# Nanobody mutations against a DUF2845 domain-containing protein

Target, a DUF2845 domain-containing protein from Pseudomonadaceae: MQLTRNAVTLLVTAVLAVINTSAYASMRCSNGIISEGDSTLVVLDKCGEPASSQTIPPVIGANGLPQNNSVTIENWVYGPDNGASRYLKFIDGKLVKIETRR

Starting nanobody, numbered sequentially along the chain: QLQLVESGGGLVQAGGSMRLSCAASGTLTLYSVGWHRQAPGKQRELVARIIGDITGYDDSVKGRFTISRDNTKNTVYLQMNSLKVEDTAVYYCAARPRTTGIGYEELKDYWGQGTQVTVSS

Folding the sequences together gives this model.
Amino acid sequence: MQLTRNAVTLLVTAVLAVINTSAYASMRCSNGIISEGDSTLVVLDKCGEPASSQTIPPVIGANGLPQNNSVTIENWVYGPDNGASRYLKFIDGKLVKIETRR
Amino acid sequence: QLQLVESGGGLVQAGGSMRLSCAASGTLTLYSVGWHRQAPGKQRELVARIIGDITGYDDSVKGRFTISRDNTKNTVYLQMNSLKVEDTAVYYCAARPRTTGIGYEELKDYWGQGTQVTVSS
Repeated sequence: MQLTRNAVTLLVTAVLAVINTSAYASMRCSNGIISEGDSTLVVLDKCGEPASSQTIPPVIGANGLPQNNSVTIENWVYGPDNGASRYLKFIDGKLVKIETRR
Repeated sequence: QLQLVESGGGLVQAGGSMRLSCAASGTLTLYSVGWHRQAPGKQRELVARIIGDITGYDDSVKGRFTISRDNTKNTVYLQMNSLKVEDTAVYYCAARPRTTGIGYEELKDYWGQGTQVTVSS
């Protein structure tokens, strides 16, 4: 089975857009700059306590262990500061997304 | 001026468990508290931190160490399980005022005296 020319073009464009967005996500805090890939420990050390946090634990199977490919998600919010808040998403303790919302 | 006193260190065999305590002269809920360690010939490293209800761990100890706080005893704990020889170090607790924001003044840590943890094979 082969992808159509238009489907291949859309996939390449989407991958490039994702790569560019991810490559430049960073945030200045009082004790330094955090970037995607940083641990929760590094973020706490550099940015201090978030205004709010939510932890979504992995899905637990019948045997009491996490199901395959299930992860821990943490969502932290910093701010508001000057009307803007920073939303941080961690997967298994690693920062994967920083989003600013007004 | 906050004073911190660590206790609970000692000798333990690999695979064993140990709990460290950090007792404070002041109200610990006003502080961000971290456990650091320094092995011979190495730089001091942060291994765990607690601020409010939020905790963070270094990858080398995640899943084995747990930081917690007992507000009634004004004490922070480090529960260390599945200990390895490479966990051998002097462990220090340190506290700095809690912060919730971006763009701060410099913060000074208050340090305890340290407690030795030795893990033998």

All structures and binding outcomes here are computed predictions, not laboratory measurements.

## Step 1

What does I to L at position 102, in the binder's CDR3, do?

Result: Predicted binding is about the same, so the starting design remains the reference. I102 rests against target M27, whereas leucine meets target D81, apparently an even trade.

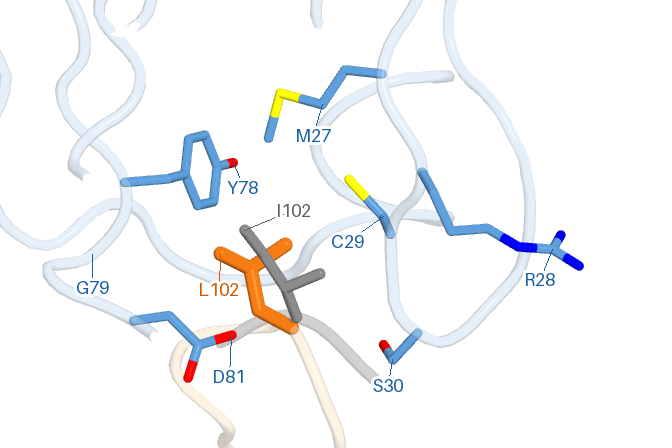
I to L at position 102 (old side chain gray, new orange), with target residues including M27 and D81 in blue. The close-ups each come from a single predicted structure, whose polar contacts are dashed; the text follows the consensus of the predictions, so the two can differ.

## Step 2

How does R to L at position 98, in CDR3, fare?

Result: This variant is expected to be a much weaker binder. Leucine cannot form the salt bridge R98 makes with target E49. Its actual contacts are uncertain, because the variant cannot be placed reliably.

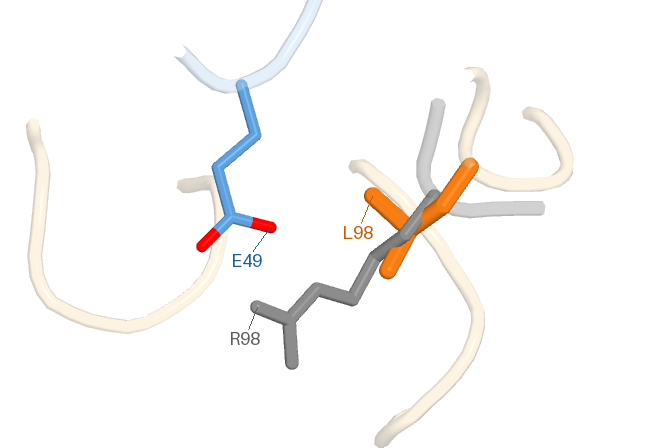
R to L at position 98, with target E49.

## Step 3

What about R to Q at position 98?

Result: The predicted loss is again large, and the binding geometry uncertain. Glutamine is polar but neutral, suggesting that polarity alone is insufficient opposite target E49.

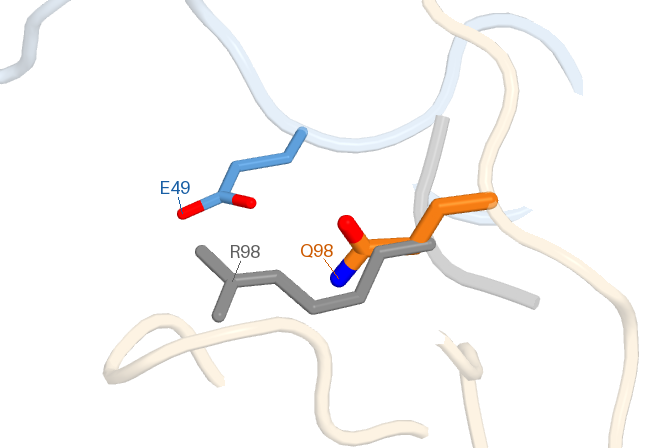
R to Q at position 98, with target E49.

## Step 4

What follows from E to P at position 106, in CDR3?

Result: A predicted gain makes this the new reference. E106 has no consistent partner, while proline grazes target loop residues S30 and N31. With so little contact, the benefit may come from stiffening CDR3 or removing a negative charge.

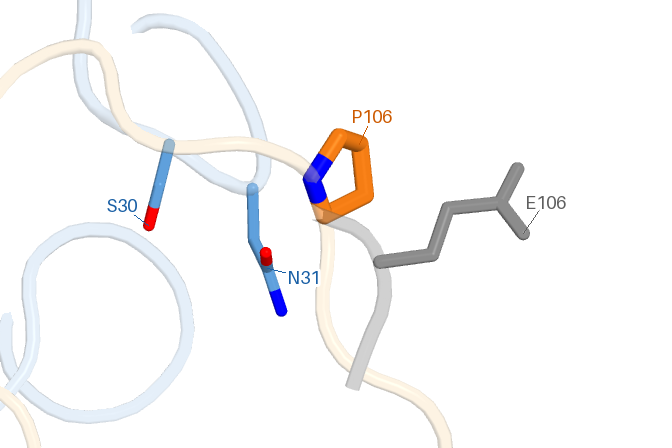
E to P at position 106, with target S30 and N31.

## Step 5

How does G to T at position 103, in CDR3, compare?

Result: Little change is predicted, and G103 stays. Where glycine only brushes target S30, threonine packs against it and forms a hydrogen bond. Binder R49 also adds packing with target D45, yet these extra contacts bring no clear advantage.

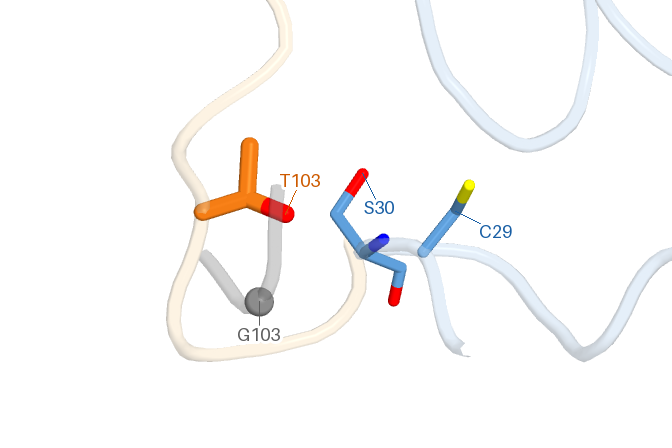
G to T at position 103, with target C29 and S30.

## Step 6

What happens with I to L at position 102 plus E to D at position 105, both in CDR3?

Result: The variant is expected to be a stronger binder and becomes the reference. Residue 102 keeps target Y78 but leaves M27, and residue 105 still only skims target S30. Binder G101 gains backbone hydrogen bonds to target S30 and C47, suggesting a better-seated loop. This step alone cannot separate the mutations.

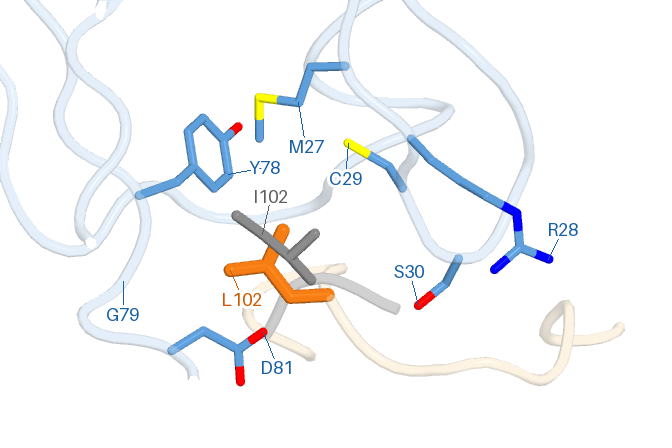
I to L at position 102, with target M27, S30 and Y78.

## Step 7

What is the effect of I to N at position 51, in CDR2?

Result: A large loss is predicted. I51 lies against target L44, G48 and E49, and asparagine loses G48. A polar amide probably suits the surface around hydrophobic L44 poorly.

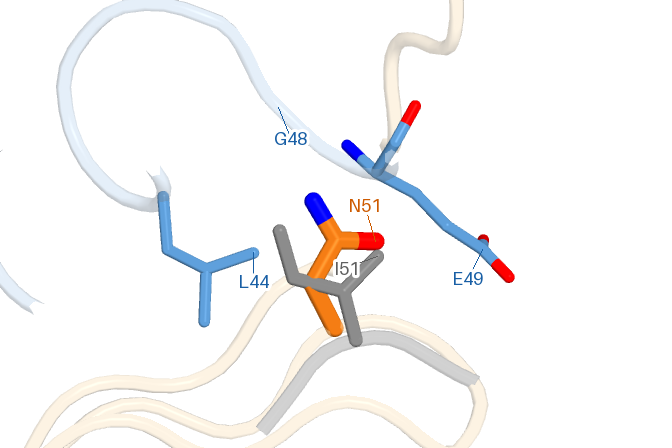
I to N at position 51, with target L44, G48 and E49.

## Step 8

How does R to K at position 98 fare?

Result: Expect a much weaker binder. Lysine keeps the salt bridge to target E49, but binder G101 loses its hydrogen bonds to target S30 and C47. A new bond from binder K62 to the backbone of target D92 does not compensate. Beyond charge, arginine's reach and shape seem to matter.

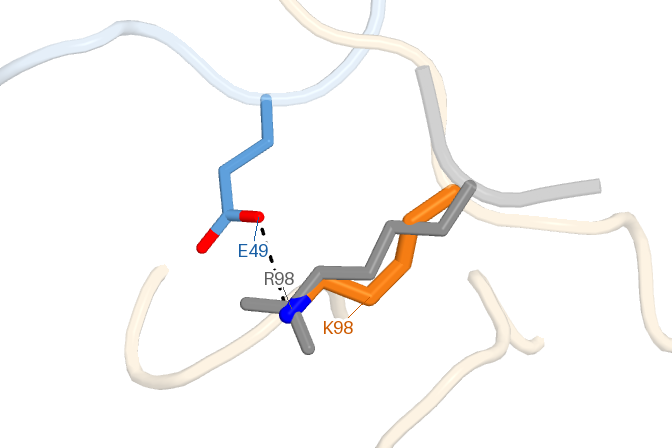
R to K at position 98, with target E49.

## Step 9

What does R to T at position 96, in CDR3, do?

Result: It brings a large predicted loss. R96 forms a salt bridge with target helix residue D45 and hydrogen-bonds to its backbone; the short, neutral threonine holds no lasting contact. Backbone pairing also disappears between binder T99 and target E49, and between binder G101 and target S30 and C47.

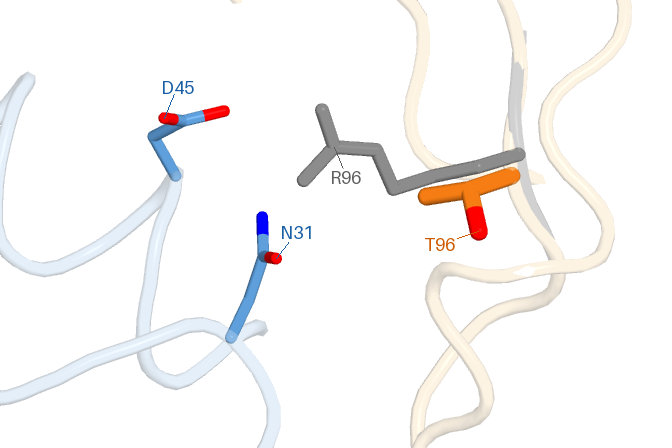
R to T at position 96, with target N31 and D45.

## Step 10

What about L to V at position 102?

Result: The variant is expected to be a weaker binder. Valine appears too short to reach target Y78 as leucine does. Hydrogen bonds from binder G101 to target S30 and binder L107 to target N31 also go, although binder I54 picks up target S53.

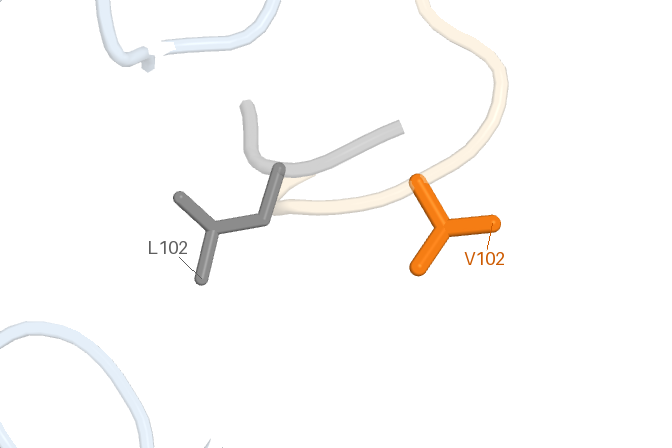
L to V at position 102, with the old binder laid onto the new pose.

## Step 11

How does Y to S at position 104, in CDR3, compare?

Result: Predicted binding holds roughly level, and Y104 stays. The tyrosine only grazes target R28 and S30 in this reference, which may explain why serine can give up those contacts.

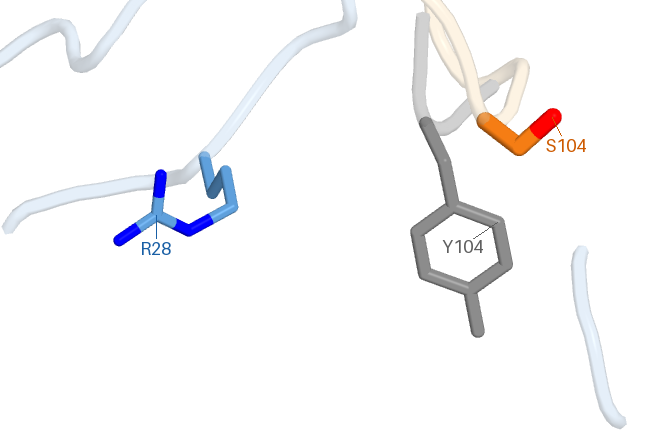
Y to S at position 104, with target R28.

## Step 12

What happens with L to I at position 102?

Result: A loss is predicted, so L102 stays. Isoleucine contacts target M27 as well as Y78, but binder G101 loses its backbone pairing with target S30. Like valine, it branches beside the backbone and may constrain the loop. Leucine thus contributes alongside D105 and P106, though step 1 shows no preference without them.

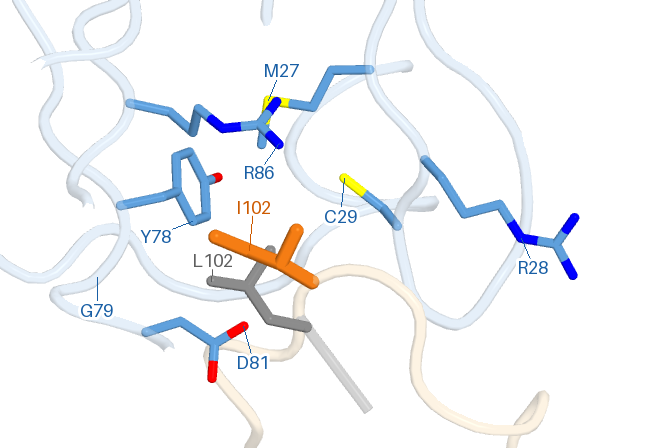
L to I at position 102, with target M27 and Y78.

## Step 13

What follows from R to L at position 96?

Result: A much weaker binder is expected. Leucine loses hold of target D45, and binder G101 loses its bonds to target S30 and C47, despite a new bond from binder K62 to target D92. Together with step 9, this suggests R96 both pairs with the acid and positions CDR3.

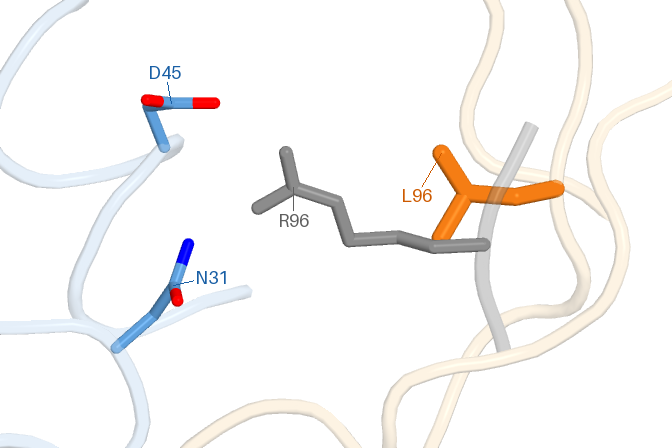
R to L at position 96, with target N31 and D45.

## Step 14

What do T to S at position 100 and L to R at position 107, both in CDR3, do together?

Result: The predicted loss is large. Residue 100's light contacts with target C47, E49 and Y78 shrink to E49, and residue 107 loses its backbone hydrogen bond to target N31. Binder G101's bonds vanish too, while binder I54 and K62 gain target S53 and D92, respectively. Neither mutation can be blamed individually.

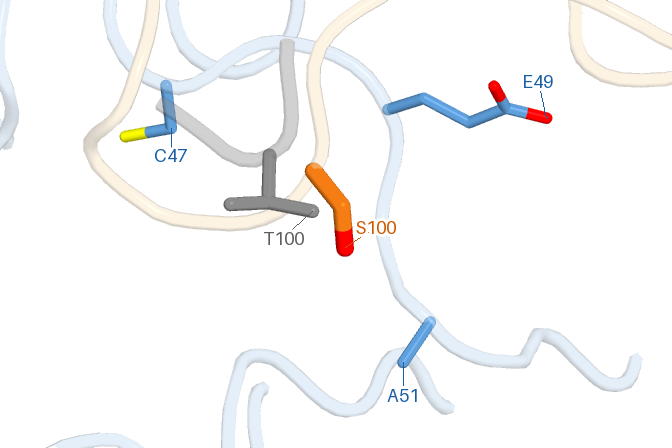
T to S at position 100, with target C47, E49 and A51.

## Step 15

How about I to H at position 51 with L to N at position 107?

Result: This pair is expected to make a much weaker binder. With no dependable model of the complex, it is unclear what becomes of I51's packing around target L44 or L107's bond to target N31. Either mutation, or both, could be responsible.

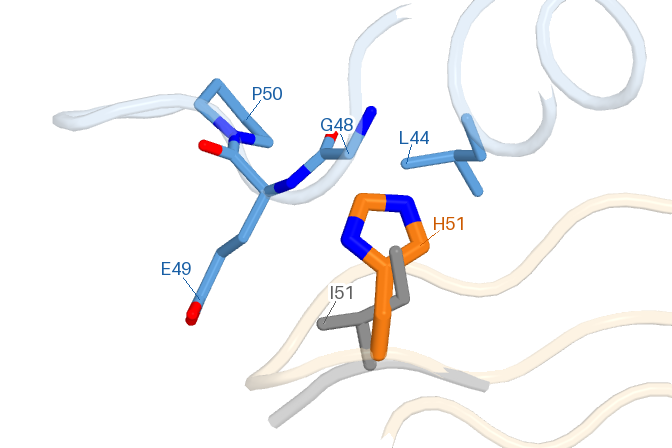
I to H at position 51, with the variant laid onto the earlier design's pose near target L44, G48 and E49.

## Step 16

What is the effect of G to A at position 56, in CDR2?

Result: There is a predicted gain, and A56 joins the reference. Glycine only skims target helix residues T40, L41 and L44. Alanine packs against T40 and L41, its methyl group plausibly filling a small gap.

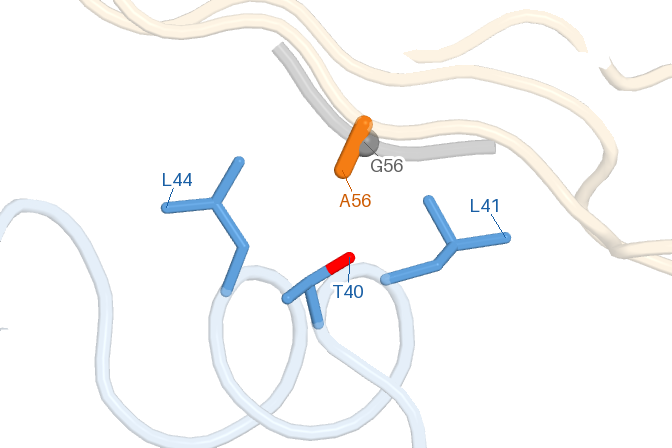
G to A at position 56, with target T40, L41 and L44.

## Step 17

How does I to L at position 54, in CDR2, fare?

Result: No clear change is predicted, and I54 stays. Both side chains cover target L44, P50 and W76. Leucine adds target S53, perhaps offset by the loss of binder G103's backbone bond with target S30 and binder Y104's contact with target R28.

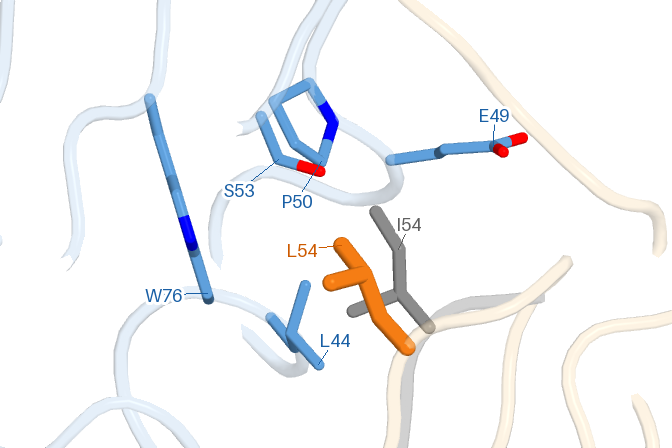
I to L at position 54, with target L44, P50, S53 and W76.

## Step 18

What does Y to F at position 104 do?

Result: Expected binding is essentially unchanged, and Y104 stays. Either ring lies against target R28, so the hydroxyl seems dispensable.

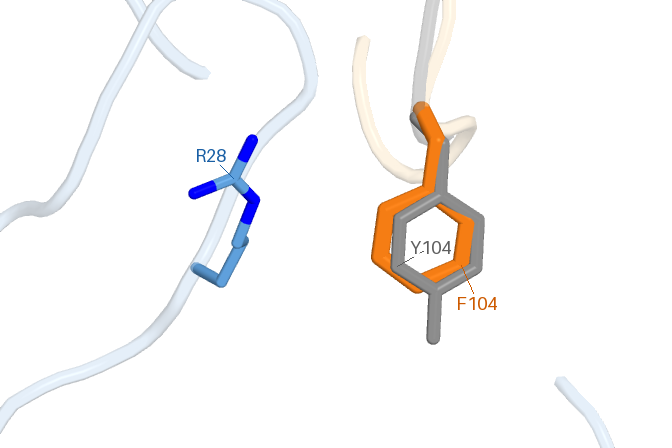
Y to F at position 104, with target R28.

## Step 19

What happens with A to G at position 56 plus P to S at position 106?

Result: A large predicted loss leaves the reference in place. Glycine gives up close packing with target T40 and L41, and serine brushes target S30 but no longer N31. Binder T99, Y104 and L107 lose their respective interactions with target E49, R28 and N31, while binder G101 and D105 gain backbone bonds to target G79 and S30. CDR3 seems to rearrange, but the mutations' shares are unresolved.

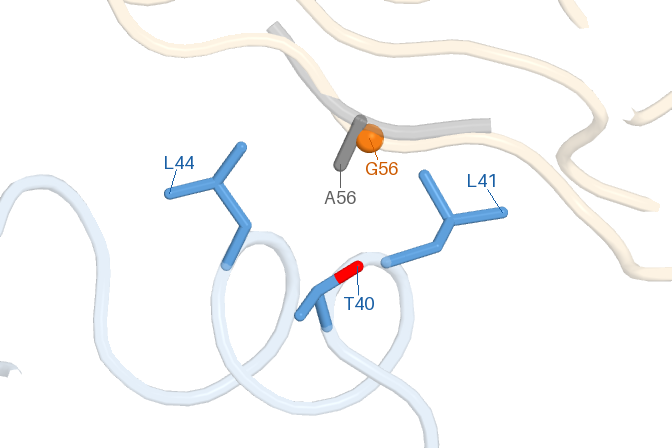
A to G at position 56, with target T40, L41 and L44.

## What this target wants from a binder

The best design is the reference from step 16, carrying A56, L102, D105 and P106. It is expected to be a much stronger binder than the start, and its interface is predicted with confidence.

Final sequence: QLQLVESGGGLVQAGGSMRLSCAASGTLTLYSVGWHRQAPGKQRELVARIIGDITAYDDSVKGRFTISRDNTKNTVYLQMNSLKVEDTAVYYCAARPRTTGLGYDPLKDYWGQGTQVTVSS

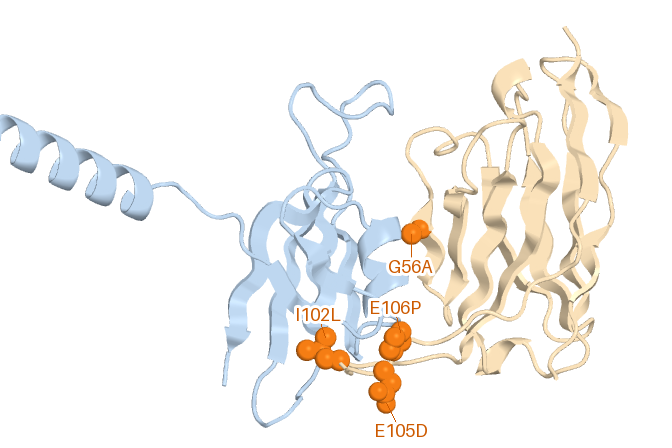
The final complex, with the target pale blue, the binder pale orange and side chains that differ from the start as orange spheres.

The predictions favor arginine at binder positions 96 and 98, facing target D45 and E49. Every replacement tried, even lysine at 98, brings a large predicted loss. Binder R49 and D59 add salt bridges to target D45 and K94, and binder L46 contacts target L41 and D45, though these positions are untested.

Around the target helix, the predictions favor nonpolar side chains in CDR2: isoleucine at 51, isoleucine or leucine at 54, and alanine at 56. In CDR3 they favor proline at 106 and, alongside it and D105, leucine at 102, which meets target M27 and Y78 in the final model. Binder positions 103 and 104 tolerate the mutations tried.

They disfavor asparagine at 51, valine or isoleucine at 102 once D105 and P106 are present, and most mutations that strip CDR3 of backbone hydrogen bonds. Those bonds shift between designs; in the final one, binder T99, G103 and L107 hold target E49, S30 and N31, respectively.